Student: How does a binder grip a surface where glutamates, which favor water, lie beside greasy side chains, which avoid it? That is the problem on the exposed strands of this HPr family phosphocarrier protein from Bacillaceae.

Target sequence: MNNLIELEVMLTEKQTVVELSQCLQSYKAEIYLQKVLNGVVHEVNLKSLLGLINVRLKNGDHVTVFAEGPEAAGAVQAVAAFLSGKQRS

Starting nanobody, numbered sequentially: QVQLQESGGGLVQAGGSLRLSCAASERTSGMRYMGWFRQGPGKEREFAAAIRVRINREYYADSVKGRFTISRDNDKNTVYLQMNSLKPDDTAVYYCAAPRKGPVTSFQDPSDYSYWGQGTQVTVSS

The predicted pose of the binder on its target:
């Protein structure tokens, strides 16, 4: 499946999760992130700003990002670019 | 509303194998994930395995890793649990479960599941 990537979070000081959530709203896809916290896998919808804030992404976190839908591959690439510090604010 | 029916339980000697099936009344591809839980004598219901639908990612409790394998057949609306190297401690009622619609944040937590089968008994004798 080409709609899944594992990555290490590397956000710049100029990036916010609000920008990520806003960027993703236009994609025709369901977009998810999984993070292991205290031995438990937590999955959040990346279009949900509240969910994204509650997962508390920090630099150095290892996460799995995947998407489902007609634009899933583009959505995964957009998230990967943002979380690796390549997406401009 | 989805209805779930487990099958394949029974009595087996330690070291043996069983394959559990869970038939769903609706397409499993419309669900984000499906899980297997178990409840041993005098214990609370605990997570055994889950599969994240469409990406086919599998998750296991530490107590069953390497011995149990979850899988699904989308065409038959069925999820399976292959249980190998069974131990007496695996004795339990095994439940298939499906999540409610909405944003679910953990698939290891029974409270995130709204649809449950009636369970199938697995008994492992020494």
């Amino acid at each position: 499946m080409n709609n899944l990537i594992e990555l290490e979070v590397m956000l710049t000081e100029k990036q916010t999760v609000v920008e990520l959530s806003q960027c993703l709203q236009s994609y025709k896809a369901e977009i998810y992130l999984q993070k292991v916290l205290n031995g438990v896998v937590h999955e959040v919808n990346l279009k949900s700003l509240l969910g994204l804030i509650n997962v508390r992404l920090k630099n150095g976190d290892h996460v799995t990002v995947f998407a489902e839908g007609p634009e899933a591959a583009g959505a995964v690439q957009a998230v990967a670019a943002f979380l690796s510090g390549k997406q401009r604010s | 509303q989805v209805q779930l029916q487990e099958s394949g339980g029974g009595l087996v000697q330690a070291g043996g194998s069983l394959r559990l099936s869970c038939a769903a009344s609706e397409r499993t591809s419309g669900m984000r994930y499906m899980g297997w839980f178990r409840q041993g004598p005098g214990k609370e219901r605990e997570f055994a395995a889950a599969i994240r639908v469409r990406i086919n990612r599998e998750y296991y409790a530490d107590s069953v890793k390497g011995r149990f394998t979850i899988s699904r057949d989308n065409d038959k609306n069925t999820v399976y649990l292959q249980m190998n190297s069974l131990k007496p401690d695996d004795t339990a009622v095994y439940y298939c479960a499906a999540p409610r619609k909405g944003p679910v944040t953990s698939f290891q937590d029974p409270s995130d599941y709204s649809y449950w089968g009636q369970g199938t008994q697995v008994t492992v004798s020494s």

Tutor: The structures and binding outcomes here are all predicted, and none is measured. The nanobody starts with arginines in CDR1 and CDR2 facing the acidic residues, while CDR3 runs along a target strand.

Student: Would you expect R32Y+V53D to loosen its hold?

Tutor: Yes, the predicted hold loosens. The binder's Arg32 packs on the target's Tyr32 and forms a salt bridge with Glu43, which tyrosine cannot do. Asp53 may also repel the target's Glu68, which Val53 only grazes. The variant has no reliable pose, so these are inferences.

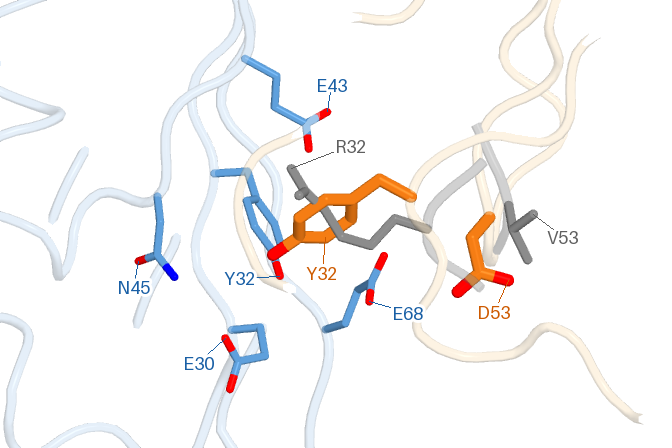
R32Y+V53D near target Tyr32, Glu43 and Glu68, with old side chains gray, new ones orange and target residues blue. Only one of the repeated predictions is pictured each time, with dashes for its possible hydrogen bonds; the text counts only contacts that most of the models share.

Student: Assume I55D+F107E is introduced. Is binding predicted to drop?

Tutor: Yes, steeply. The binder's Ile55 rests on target Leu4 and Phe66, and its Phe107 on Val41. No trustworthy pose emerges, but carboxylates probably suit these greasy patches poorly.

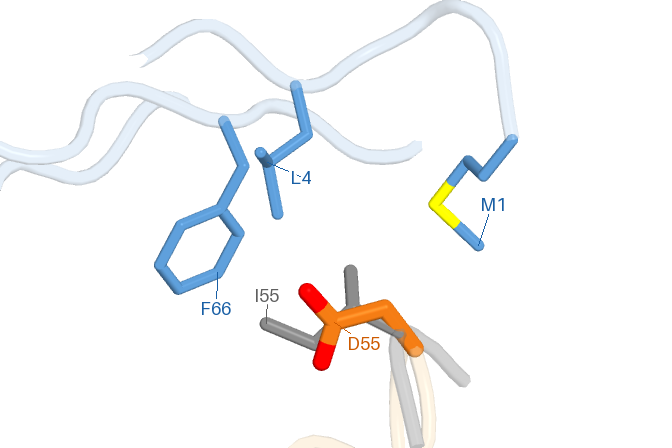
I55D beside target Leu4 and Phe66.

Student: Is R52E+R54P worse than the incumbent, the best design so far?

Tutor: Yes, far worse in prediction, with no settled pose. In CDR2, Arg52 pairs with target Glu43 and Glu68 and packs on Phe66, while Arg54 leans on Glu68. Glutamate would put like charges together, and proline may distort the loop.

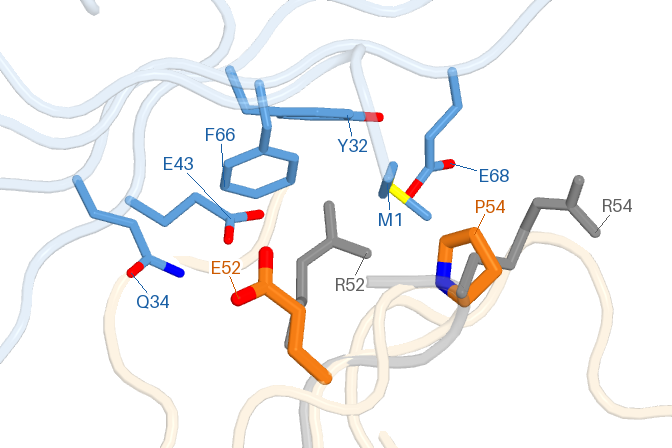
R52E+R54P with target Glu43, Phe66 and Glu68.

Student: Should I prioritize R57N+S106G?

Tutor: No, predicted binding falls and the pose is uncertain. Asparagine cannot keep Arg57's salt bridge to target Glu6. Ser106 only brushes target Val40 and Val41, though glycine could make CDR3 floppier.

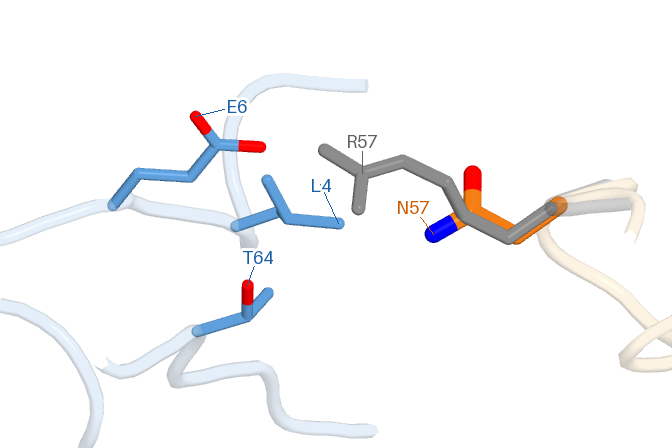
R57N near target Leu4 and Glu6.

Student: Would R57I+Y59R weaken the grip?

Tutor: Yes, it is predicted to weaken, with no clear placement. Besides the bridge to Glu6, the binder gives up Tyr59, which hydrogen-bonds to target Gln34 and packs on Val41. Either loss could matter.

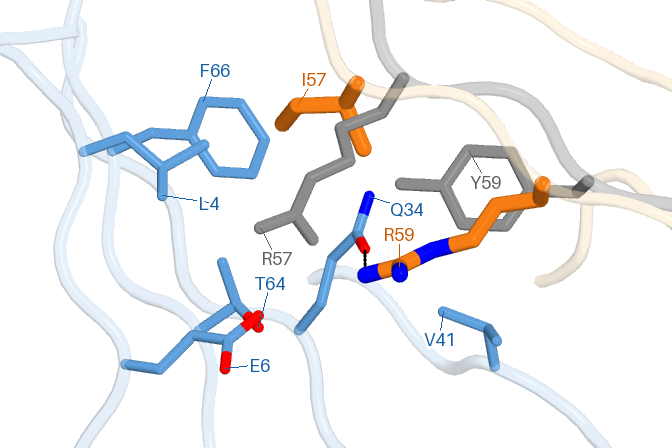
R57I+Y59R with target Glu6, Gln34 and Val41.

Student: Suppose we introduce R52L+Y59I. Does predicted binding drop?

Tutor: Yes, sharply, and no dependable pose remains. These hydrocarbon side chains can replace neither Arg52's salt bridges nor Tyr59's hydrogen bond, which may leave the target's polar groups without partners.

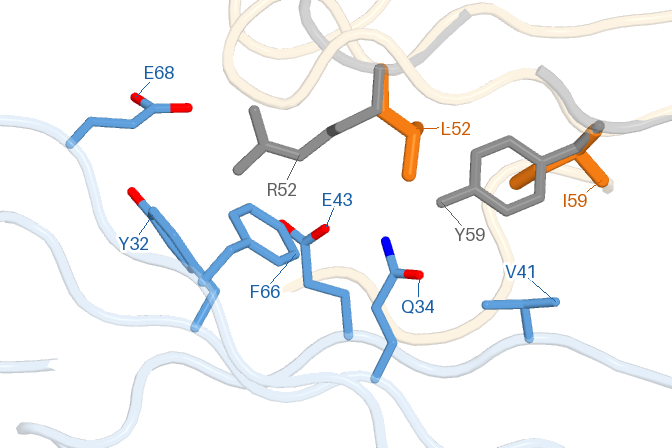
R52L+Y59I with target Gln34, Val41, Glu43 and Glu68.

Student: Does R32Y+R52L bind worse than the incumbent?

Tutor: Yes, it is predicted to. Both binder arginines pair with target Glu43, and both replacements are neutral. Lost charge pairing is plausible, though the pose is too uncertain to confirm it.

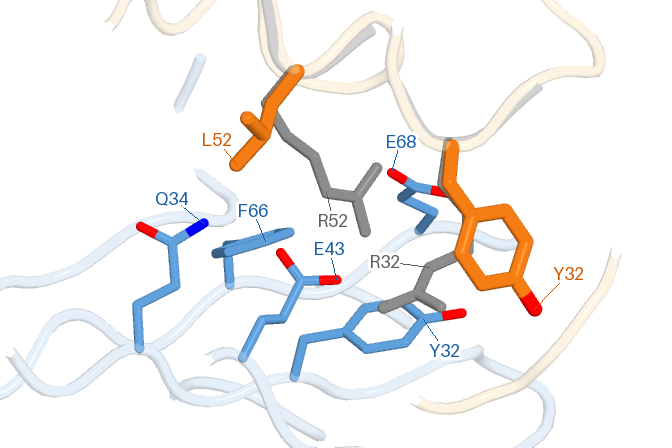
R32Y+R52L with target Tyr32, Glu43 and Glu68.

Student: Does R54W+R57L deserve priority?

Tutor: No, expected binding falls a long way. Arg54 lies against target Glu68 and Arg57 pairs with Glu6. Hydrophobic replacements may suit that acidic setting poorly, or tryptophan may be too bulky. No firm pose settles which.

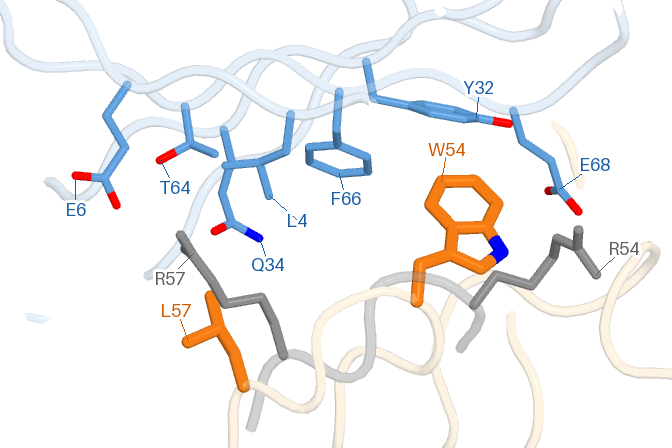
R54W+R57L with target Glu6, Phe66 and Glu68.

Student: Would you expect R32M+Y59E to loosen the hold?

Tutor: Yes, it loosens in prediction, and the placement is doubtful. Methionine cannot form Arg32's bridge to target Glu43, and glutamate replaces Tyr59's ring with a charge beside target Val41. The starting design remains the incumbent.

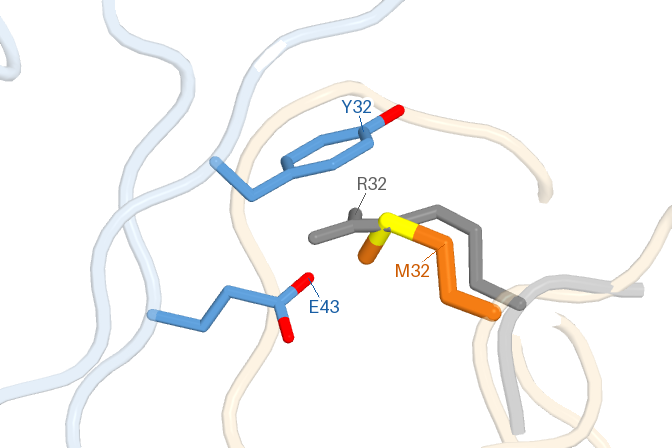
R32M beside target Tyr32 and Glu43.

Student: Assume V104H+T105V goes into CDR3. Is binding predicted to drop?

Tutor: No, it is predicted to rise greatly, making this the incumbent. Val104 hardly reaches target Glu43, whereas His104 hydrogen-bonds to target His42. Val105 keeps threonine's backbone hydrogen bond with Glu43, and the binder's Phe107 gains packing on Glu43. Valine favors extended backbones and may steady the pairing, but the two substitutions cannot be credited separately.

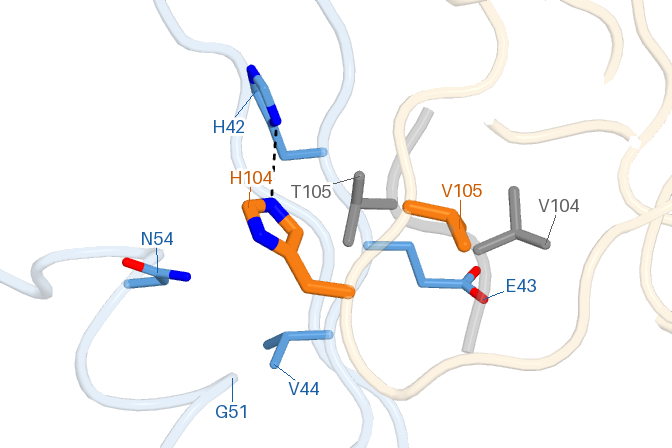
V104H+T105V with target His42, Glu43, Val44 and Asn54.

Student: Is R32Q+H104Y worse than that incumbent?

Tutor: Yes, its predicted binding is much worse. Tyr104 keeps the hydrogen bond to target His42 and packs on His42, Val44, Asn54 and Val55. However, Gln32 only skims target Tyr32 and Glu43, so losing Arg32's packing and salt bridge may outweigh that fit.

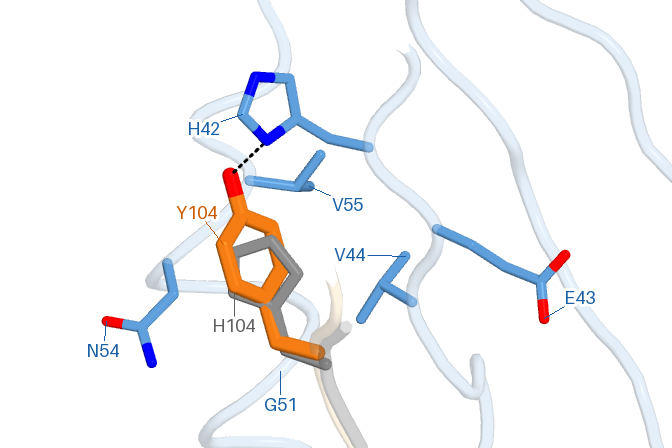
H104Y with target His42, Val44, Asn54 and Val55.

Student: Should I prioritize E58Q+P99L?

Tutor: Yes, predicted binding rises, and both carry forward. Neither position steadily touches the target before or after, so the effect seems indirect. The binder's Tyr33 now hydrogen-bonds to target Gln34 and Glu43 and packs on Glu43. Meanwhile Arg52 loses packing on Glu43, Ile55 on Leu4, and Tyr59 on Val41. Replacing proline may let the loops resettle, and removing a negative charge may suit an acidic target.

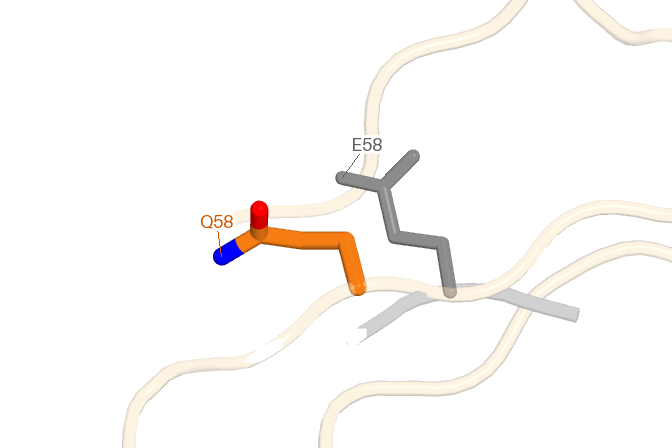
E58Q, with no target residue close enough to draw.

Student: Would R32Q+H104Y loosen the hold of this newer incumbent?

Tutor: No, here the predicted hold tightens, and the variant takes over. Gln32 trades arginine's salt bridge and packing for a hydrogen bond to target Glu43. Tyr104 retains histidine's contacts with target His42, Val44 and Asn54, adding packing on His42, Gly51 and Val55. The binder's Arg52 packs on Glu43 again, and its Lys101 pairs with target Glu30. The same substitutions thus fare oppositely in two backgrounds, perhaps because Tyr33 now supports Glu43 and makes Arg32 dispensable.

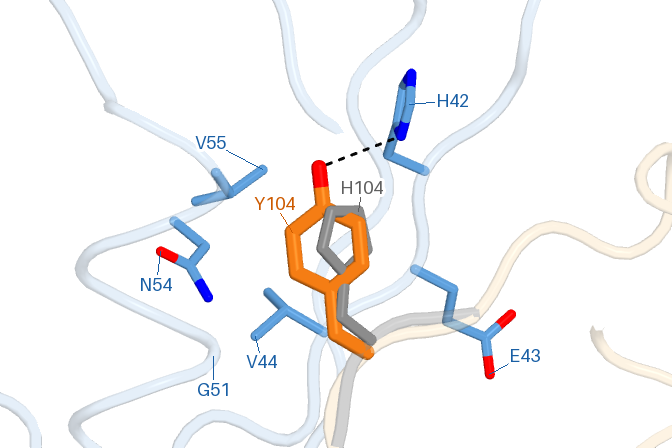
H104Y with target His42, Val44, Gly51, Asn54 and Val55.

Student: With Y33L+K101R, is binding predicted to drop?

Tutor: Yes, heavily, leaving no credible pose. Leucine cannot make Tyr33's hydrogen bonds to target Gln34 and Glu43. That is the likelier cause, since arginine retains the charge with which Lys101 pairs with target Glu30.

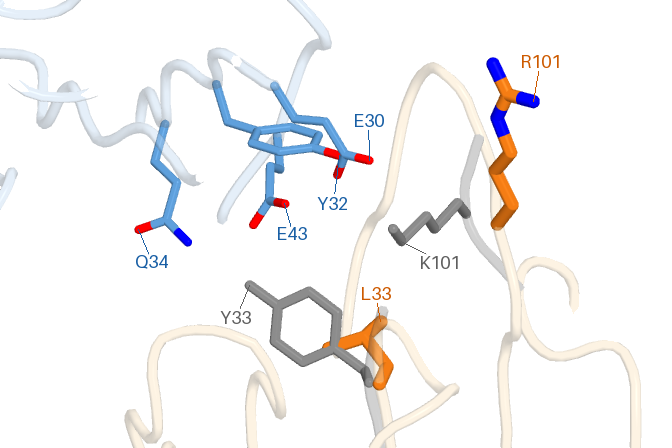
Y33L+K101R with target Glu30, Gln34 and Glu43.

Student: Is K101W+Q108W a worse binder than the incumbent?

Tutor: Yes, far worse by prediction. Trp101 loses the bridge to target Glu30 and finds no steady partner. Trp108 keeps glutamine's packing on target Val40 and its bond to Val41's backbone, but loses the one to Gly39's. The binder's Ser106 also releases Val41's backbone, and Tyr104 leaves Gly51, suggesting that the added bulk unsettles CDR3.

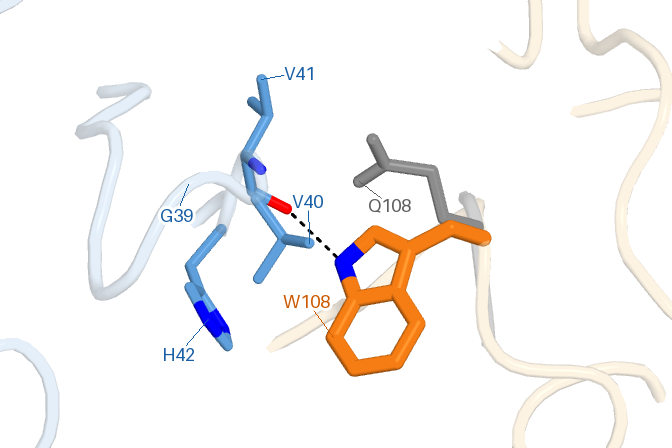
Q108W with target Gly39, Val40 and Val41.

Student: Should R54V+I55L be high on my list?

Tutor: There is no particular reason, as predicted binding is about level and the incumbent stays. Val54 still packs on target Glu68 but loses the salt bridge Arg54 makes in this background. Leu55 keeps isoleucine's contact with target Phe66 and adds Leu4. The effects may cancel, or both may be small.

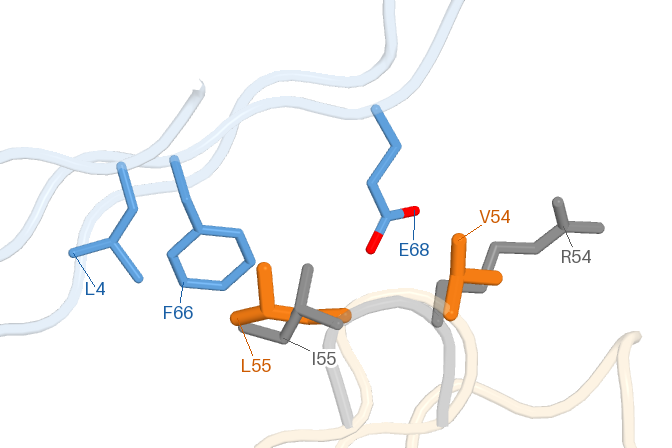
R54V+I55L with target Leu4, Phe66 and Glu68.

Student: Would you expect K101R+G102A to slacken the grip?

Tutor: No, the modelled grip is essentially unchanged, so neither is kept. Arg101 exchanges lysine's bridge to target Glu30 for one to Glu68 and a hydrogen bond to target Tyr32. Ala102 loses only glycine's faint touch on target Asn45. Arginine's being tolerated here points toward Y33L as the cause of the earlier drop.

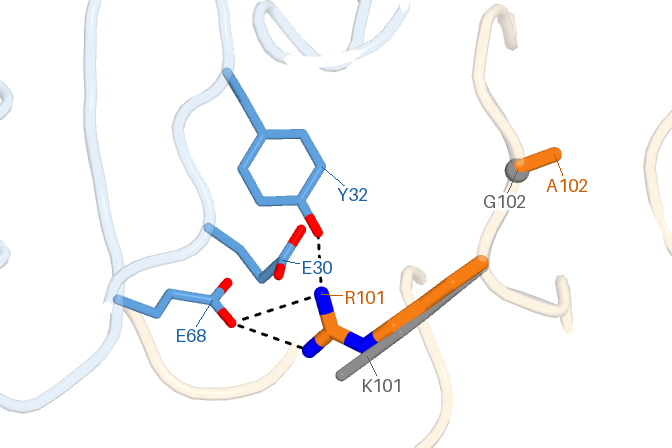
K101R+G102A with target Glu30, Tyr32 and Glu68.

Student: Assume I55L+S106T is introduced. Does predicted binding fall?

Tutor: No, it stays roughly level, and the incumbent stands. Leu55 again reaches target Leu4 as well as Phe66. Thr106 swaps serine's hydrogen bond to target Val41's backbone for packing on Val40 and His42, and the binder's Val105 gains packing on Glu43. Extra contacts need not bring a net gain.

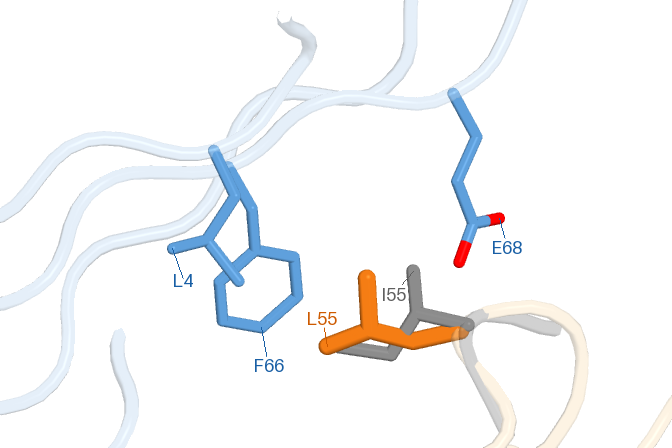
I55L with target Leu4 and Phe66.

Student: Is R52G+G102D worse than the incumbent?

Tutor: Yes, much worse in prediction. Gly52 loses arginine's bridges to target Glu43 and Glu68 and its packing on Glu43 and Phe66. Asp102 has no steady contact, where glycine grazed Asn45. The binder's Arg54 moves from Glu68 to Glu30, and Ile55 picks up target Ala67, suggesting that CDR2 shifts without its anchor.

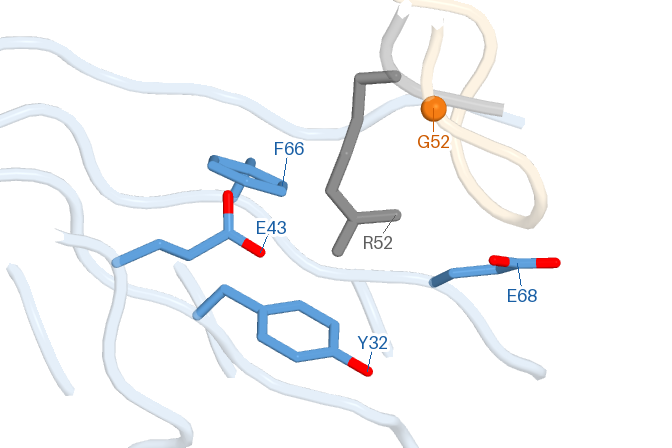
R52G with target Glu43, Phe66 and Glu68.

Student: Which design comes out best overall?

Tutor: The one carrying R32Q+E58Q+P99L+V104Y+T105V. It is predicted to bind far better than the start, with a confidently modelled interface.

Final sequence: QVQLQESGGGLVQAGGSLRLSCAASERTSGMQYMGWFRQGPGKEREFAAAIRVRINRQYYADSVKGRFTISRDNDKNTVYLQMNSLKPDDTAVYYCAALRKGPYVSFQDPSDYSYWGQGTQVTVSS

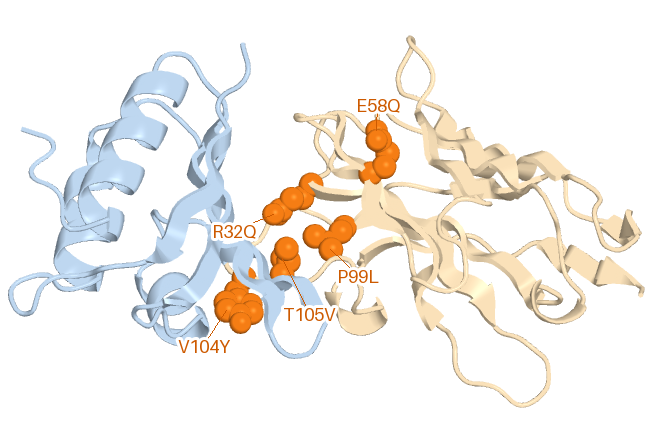
The final complex, with the target pale blue, the binder pale orange and side chains that differ from the start as orange spheres.

Student: So what does this target want from a binder?

Tutor: The predictions favor Arg52 between target Glu43 and Glu68, Tyr33 bonding to Gln34 and Glu43, Tyr59 bonding to Gln34, and lysine or arginine at 101 for a nearby glutamate. Glutamine serves at 32, but only in the background containing E58Q+P99L.

They also favor CDR3 lying along the target's strand, with Pro103 and Val105 pairing backbone to backbone with Asn45 and Glu43. Around that pairing, they favor a hydrogen-bonding ring at 104 by His42, Phe107 on Val41, and Gln108 reaching the backbone of Gly39 and Val41. Isoleucine or leucine at 55 covers Phe66.

They disfavor removing Arg52 or Tyr33, putting acids against the glutamates or greasy patches, and adding tryptophans at 101 and 108. Variants replacing Arg57 also fare worse, although it ends up packing on Leu4 without its original salt bridge. Because the substitutions come in pairs, each single-position preference remains an inference.